Q: What surface of the antitoxin HigA-1 does this 69-residue minibinder cover?

The target sequence is: MMHNPAHPGEVLKVAFLEEMGITIQKLADHLHMTRASLSRVINGHASMSTELAVKLELAGFSKAKFWLDMQTNYNLWQTMQQTQPPISPLVSDAPQMPH

The starting binder is: SKAETARMIRIIKKKLAQLEAKHAKVKDPKLKFELANLILIARHQLQMGPTRPFFDQWDEMFNDAMAKP

Computed backbone of the complex, before any changes:
């Protein structure tokens, strides 16, 4: 059963960097980022920013929307696993339509 | 469901073959990288098991790339 969407950093690491033999340091240098900042995203410890997604697209790593949609799906699933206070619908009665 | 996953796997394998064929003949470096990216994502799905949202993202990009001359 599929429960947890992949973090975009893991996809970048496994599907791209490992397959292409590109190091985190090499990619960080190319993207004008510190290795530490990129590593946090790759290891799933930080969200992929819009800036990083655009940089990845400019460097030829898929589309920015691909990365950001993955991040959104991951964030949504993580949030849905959290306990929330009771929240009822604000509009509990639909307007009646006149005959 | 297991039937839904099996269907996605079958589609991915068929489209992967199409991607590999086009990648081999395309000369434009930008499109060649785009196709290579789609190949890598397809292989990742086959390795880790596709999910409906991830497959749908990939399939949209596949259609866009294959429409280019």
């Amino acid at each position: 059963m599929m429960h947890n969407p992949a973090h975009p950093g893991e996809v970048l690491k496994v599907a791209f960097l490992e397959e292409m033999g590109i190091t985190i340091q090499k990619l960080a240098d190319h993207l004008h980022m510190t290795r530490a900042s990129l590593s946090r995203v790759i290891n799933g410890h930080a969200s992929m920013s819009t800036e990083l997604a655009v940089k990845l697209e400019l460097a030829g790593f898929s589309k920015a929307k691909f990365w950001l949609d993955m991040q959104t799906n991951y964030n949504l699933w993580q949030t849905m696993q959290q306990t929330q206070p009771p929240i009822s619908p604000l509009v509990s009665d639909a307007p009646q339509m006149p005959h | 469901s297991k039937a839904e996953t099996a269907r996605m796997i079958r589609i991915i394998k068929k489209k992967l073959a199409q991607l590999e064929a086009k990648h081999a003949k395309v000369k434009d470096p930008k499109l060649k990288f785009e196709l290579a990216n789609l190949i890598l994502i397809a292989r990742h799905q086959l390795q880790m098991g596709p999910t409906r949202p991830f497959f749908d993202q990939w399939d949209e990009m596949f259609n866009d790339a294959m429409a280019k001359p």

A: It covers a largely hydrophobic patch formed by target V11, V14, A15, F16, F66 and M70, bordered by charged residues and a loop around G60. The binder's second helix presents N37, L40, I41 and H44, and its third presents F54, Q57 and M61. Every structure and outcome here is computed, and none is measured.

Q: With the starting binder as the baseline, what does N37Y/I41W do?

A: This design is inferior by the score. In the baseline, N37 hydrogen-bonds to the backbone of target G60, and I41 rests against target F16 and F66. With two large aromatics there, the binder cannot be placed reliably. Crowding is plausible, but neither replacement can be singled out.

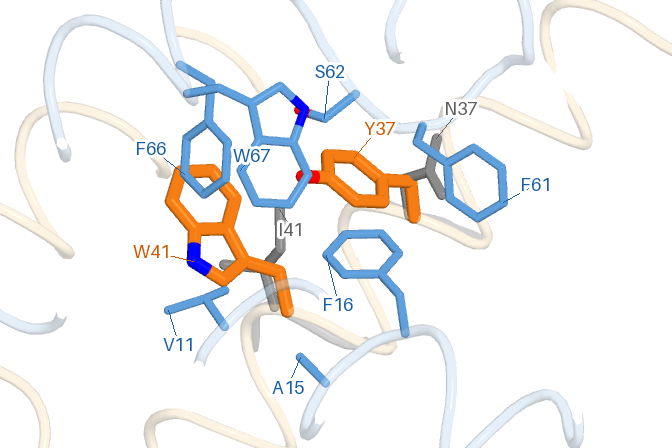
N37Y/I41W is laid onto the baseline pose near target F16 and F66, with old side chains gray, new ones orange and target residues blue. The close-ups each come from a single predicted structure, whose polar contacts are dashed; only those that persist from model to model count as bonds in the text.

Q: What about N37Q?

A: It is predicted to be harmful. Glutamine keeps the amide but adds a methylene, and the binder's position becomes uncertain. Asparagine's length probably suits reaching the target G60 backbone while lying against F16.

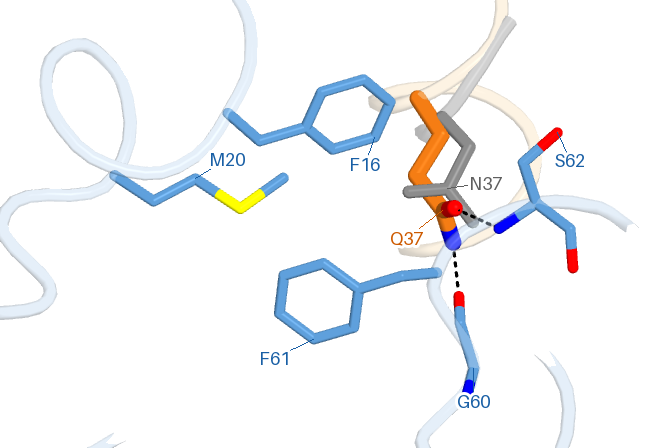
N37Q is shown beside target F16, G60 and S62.

Q: And Q57L, on the third helix?

A: That design is far superior by the score and becomes the baseline. Q57 touches target F66 and D69 and hydrogen-bonds to the F66 backbone. Leucine gives up the bond, keeps both neighbors and adds target M70, suggesting that nonpolar packing is worth more here.

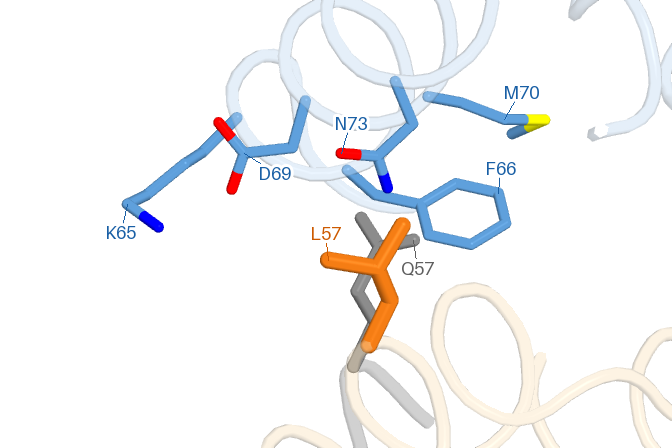
Q57L is shown with target F66, D69 and M70.

Q: How does T51L fare?

A: It is predicted to be strongly deleterious. This binder loop residue switches from target H3 to M2. Elsewhere, binder L40 loses target F16, while binder F33 gains target M20, G60 and F61. The loop replacement may therefore disturb how the second helix sits.

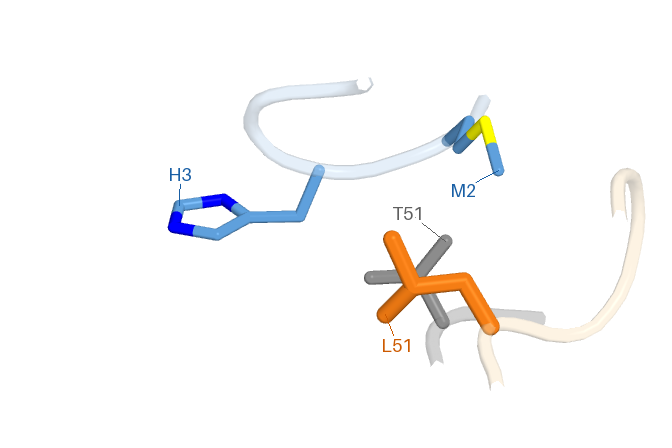
T51L appears next to target M2 and H3.

Q: What happens with L57N?

A: The design is far inferior by the score. Asparagine hydrogen-bonds to target D69 but loses leucine's packing on F66, D69 and M70. The binder shifts, its T51 leaving target H3 and its F54 leaving target V11. Again, a polar bond seems a poor substitute for hydrophobic contact here.

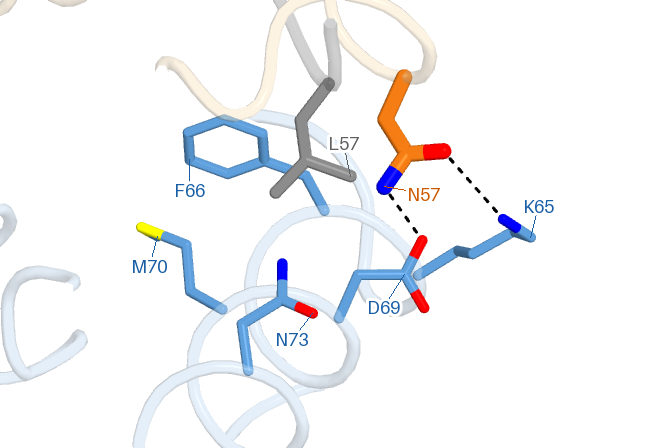
L57N is drawn among target F66, D69 and M70.

Q: What does F54K do?

A: It is predicted to be very harmful. Binder F54 lies against target V11, F66 and M70, and with lysine no dependable arrangement emerges. Burying a charge among those nonpolar side chains is the likely cost.

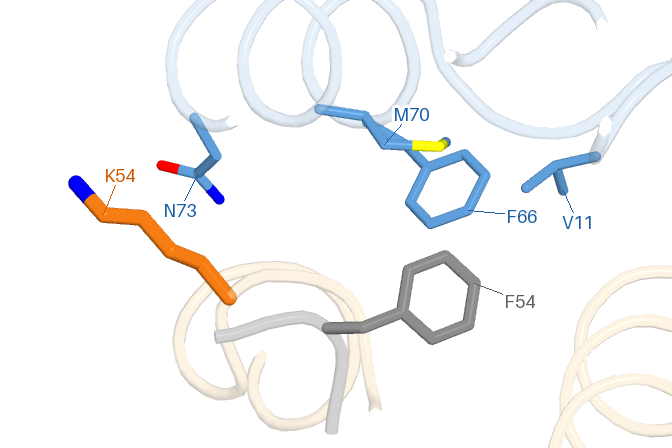
F54K is overlaid on the baseline pose near target V11, F66 and M70.

Q: And L40K/L57F together?

A: By the score, the pair is far inferior. Binder L40 contacts target F16, E19 and M20, and binder L57 contacts target F66, D69 and M70, but the variant has no convincing placement. The new charge, the bulkier ring or both could be responsible.

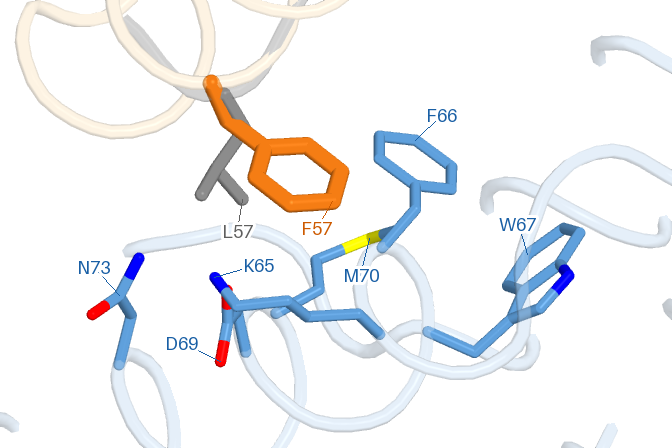
L57F is overlaid on the baseline pose near target F66, D69 and M70.

Q: What comes of M61F in the binder?

A: It is predicted to be neutral, so methionine stays. The ring keeps methionine's contacts with target K63 and F66 and adds K65. Binder E34 and E60 gain salt bridges to target K63 and K65 respectively, though E60 also nears the like-charged target D69. The extra contacts bring no net gain.

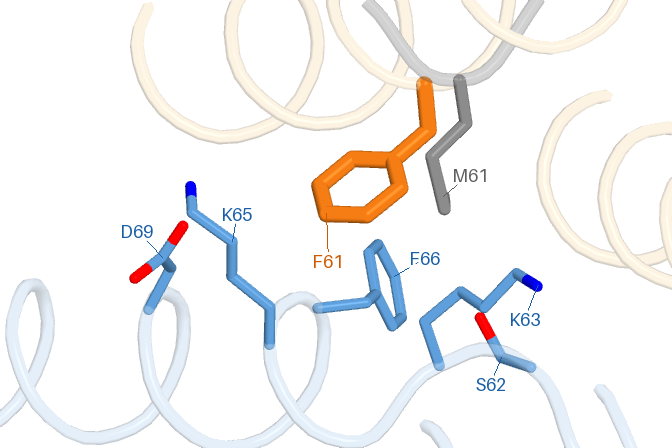
M61F is shown with target K63, K65 and F66.

Q: How about H44I?

A: This replacement is predicted to be highly deleterious. Histidine sits on target V14 and A15, whereas isoleucine leaves the complex poorly defined. Hydrophobicity alone seems insufficient, and a branched side chain may fit worse than a flat ring.

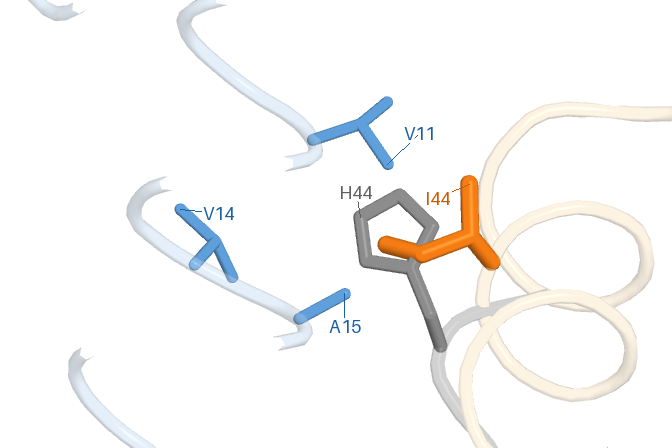
H44I appears beside target V11, V14 and A15.

Q: What does F33R do?

A: It is predicted to be helpful and joins the baseline. Binder F33 has no consistent partner, while arginine lies against target G60. A long, flexible side chain with a charged tip may suit this edge of the interface.

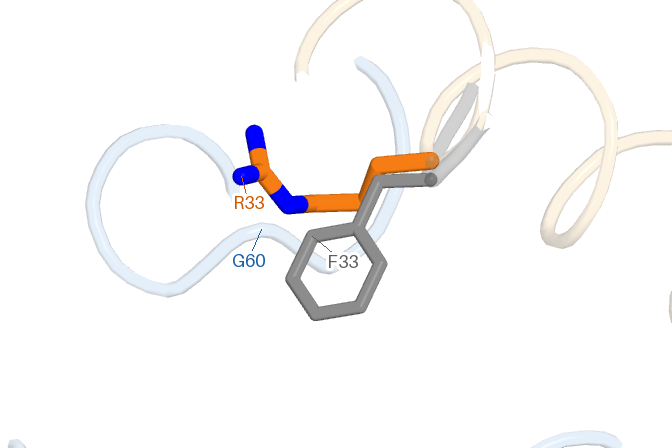
F33R is shown near target G60.

Q: And R33S at that position?

A: Serine is inferior by the score. It only grazes target G60, probably because it lacks arginine's reach. Binder N37 gains a hydrogen bond to the target S62 backbone, but binder T51 loses target H3.

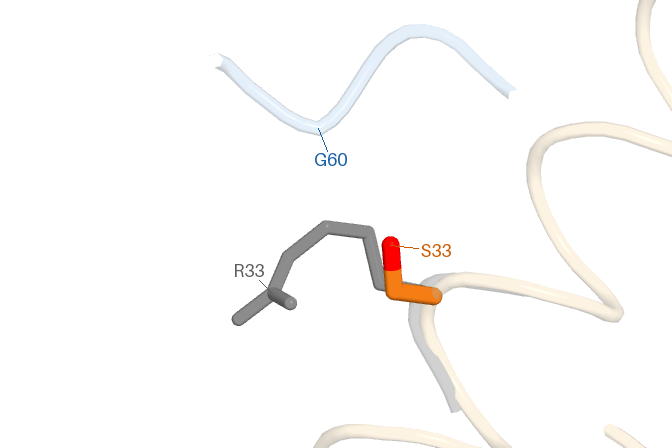
R33S is drawn beside target G60.

Q: What does N37Y do alone?

A: It is predicted to be severely harmful. Asparagine nestles against target F16 and S62 while bonding to the G60 backbone, and tyrosine leaves no trustworthy pose. Together with N37Q, this suggests a tight site that needs a short polar side chain.

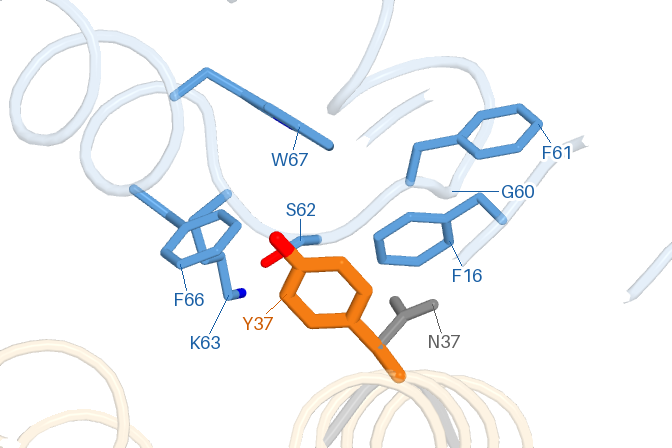
N37Y is laid onto the baseline pose near target F16, G60 and S62.

Q: How does H44Y compare with the baseline?

A: It is superior by the score and is carried forward. Tyrosine keeps histidine's contacts with target V14 and A15, adds V11 and hydrogen-bonds to E10, although binder T51 loses target H3. Unlike isoleucine, it offers a flat ring with a polar tip, which plausibly suits a nonpolar surface edged by a carboxylate.

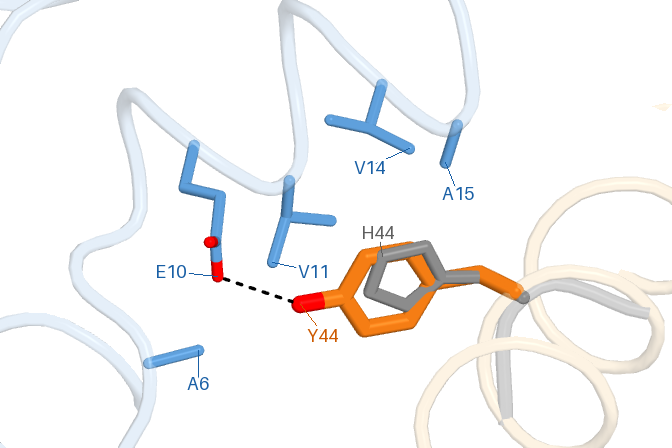
H44Y is shown with target E10, V11, V14 and A15.

Q: What about R33H?

A: It is predicted to be harmless but no improvement, so arginine remains. Histidine also rests on target G60 and adds a hydrogen bond to its backbone. Steady contact with that loop, which phenylalanine and serine lack, may be what counts.

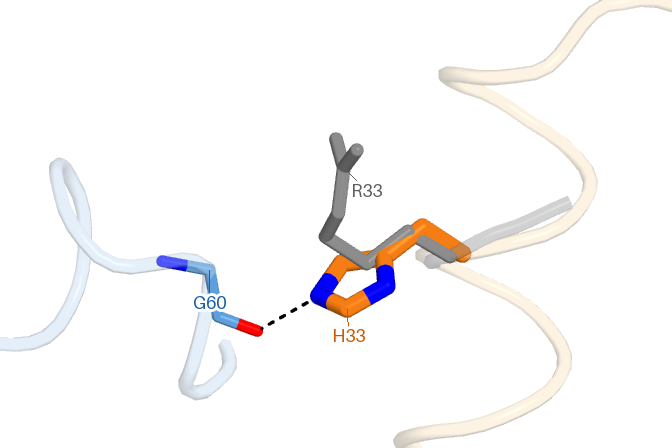
R33H appears next to target G60.

Q: And I41L/Q47K?

A: The pair is predicted to be beneficial, and both enter the baseline. Leucine touches target F16 and F66, as isoleucine does, while lysine settles against target V14, which glutamine only brushes. The gain could come from leucine's shape, lysine's long aliphatic stem or both.

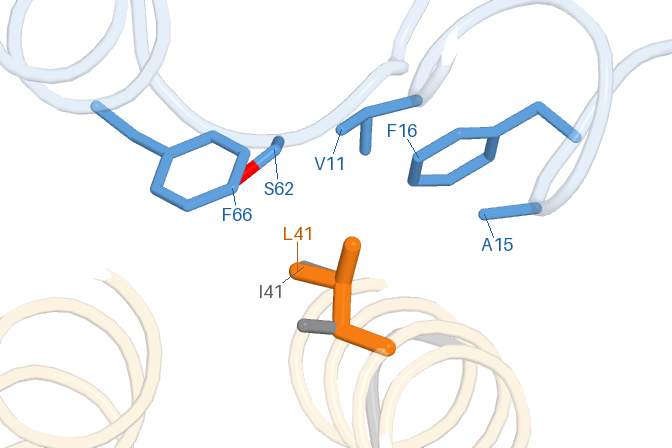
I41L is drawn with target F16 and F66.

Q: What follows from M48K/F54L?

A: The design is level by the score and is not adopted. Binder M48 skims target E10 and V14, whereas lysine packs against V14. Leucine at 54 keeps target F66 but loses V11 and M70. Binder Y44 also loses its bond to target E10, and binder K47 leaves target V14. The contacts do not explain why these losses cost so little.

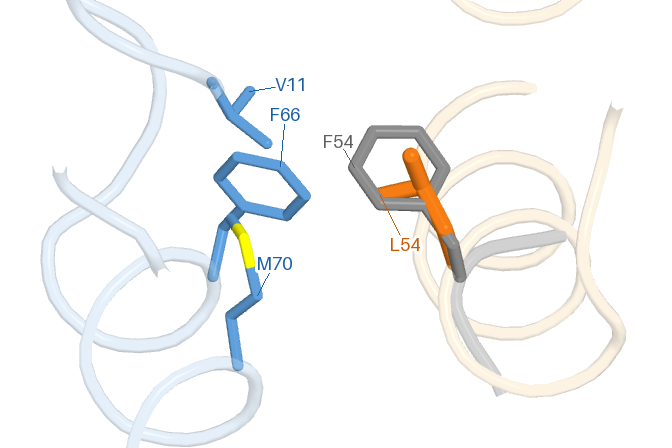
F54L, from the paired design, is shown with target V11, F66 and M70.

Q: And F54L by itself?

A: It is predicted to be neutral, leaving the baseline unchanged. Leucine holds target F66 and M70 but not V11, and binder K47 again leaves target V14. An aromatic ring appears dispensable here.

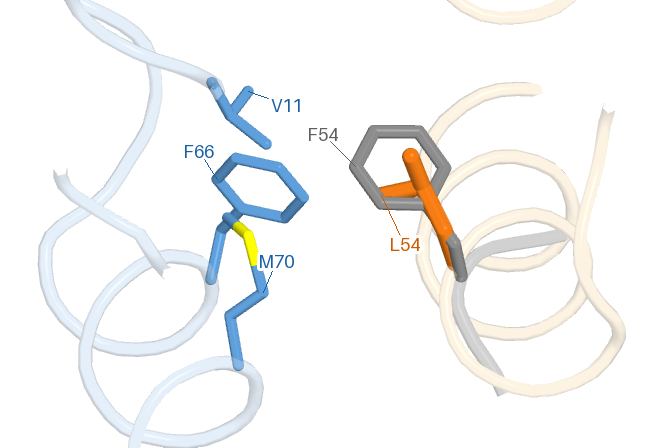
F54L alone is shown with target V11, F66 and M70.

Q: What does F54I do?

A: It too is about equal by the score, so phenylalanine stays. Isoleucine keeps target V11 and M70 and loses F66, while binder P53 gains target P5 and N73. Set against lysine, these results suggest that nonpolar character matters more than exact shape at 54.

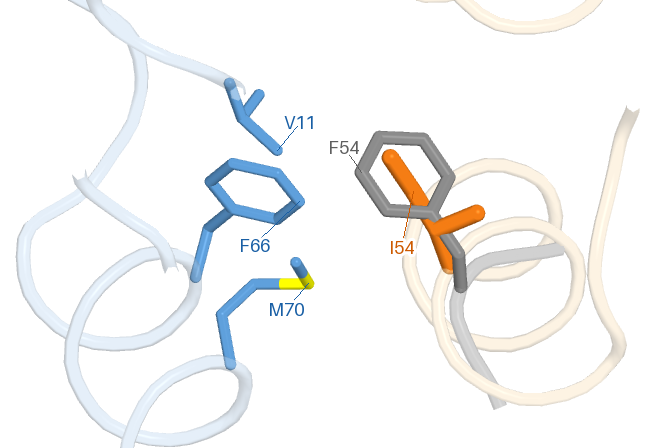
F54I appears among target V11, F66 and M70.

Q: Which design is best overall?

A: The one carrying F33R/I41L/H44Y/Q47K/Q57L. It is far superior to the start by the score, and its interface is predicted with confidence.

Its sequence is: SKAETARMIRIIKKKLAQLEAKHAKVKDPKLKRELANLILLARYQLKMGPTRPFFDLWDEMFNDAMAKP

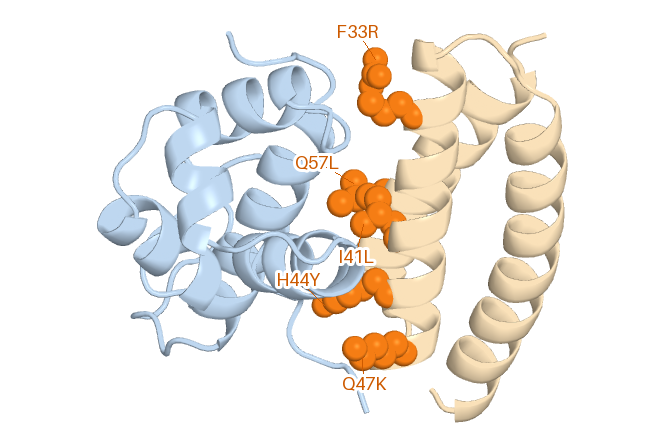
The whole complex is shown with the target pale blue, the binder pale orange and the F33R/I41L/H44Y/Q47K/Q57L side chains as orange spheres.

Q: What does this target want from a binder?

A: The predictions favor a hydrophobic core, with binder L40 and L41 over target F16, and binder F54, L57 and M61 around target F66. Leucine outperforms the polar amides at 57, while 54 accepts phenylalanine, leucine or isoleucine, and 61 accepts methionine or phenylalanine.

Around that core, they favor asparagine at 37 for the target G60 backbone, tyrosine at 44 for target E10 and its nonpolar neighbors, and arginine or histidine at 33 against target G60. Lysine at 47 is supported only alongside I41L. They disfavor larger side chains at 37, serine at 33, isoleucine at 44, leucine at 51, lysine at 54 and the L40K/L57F combination.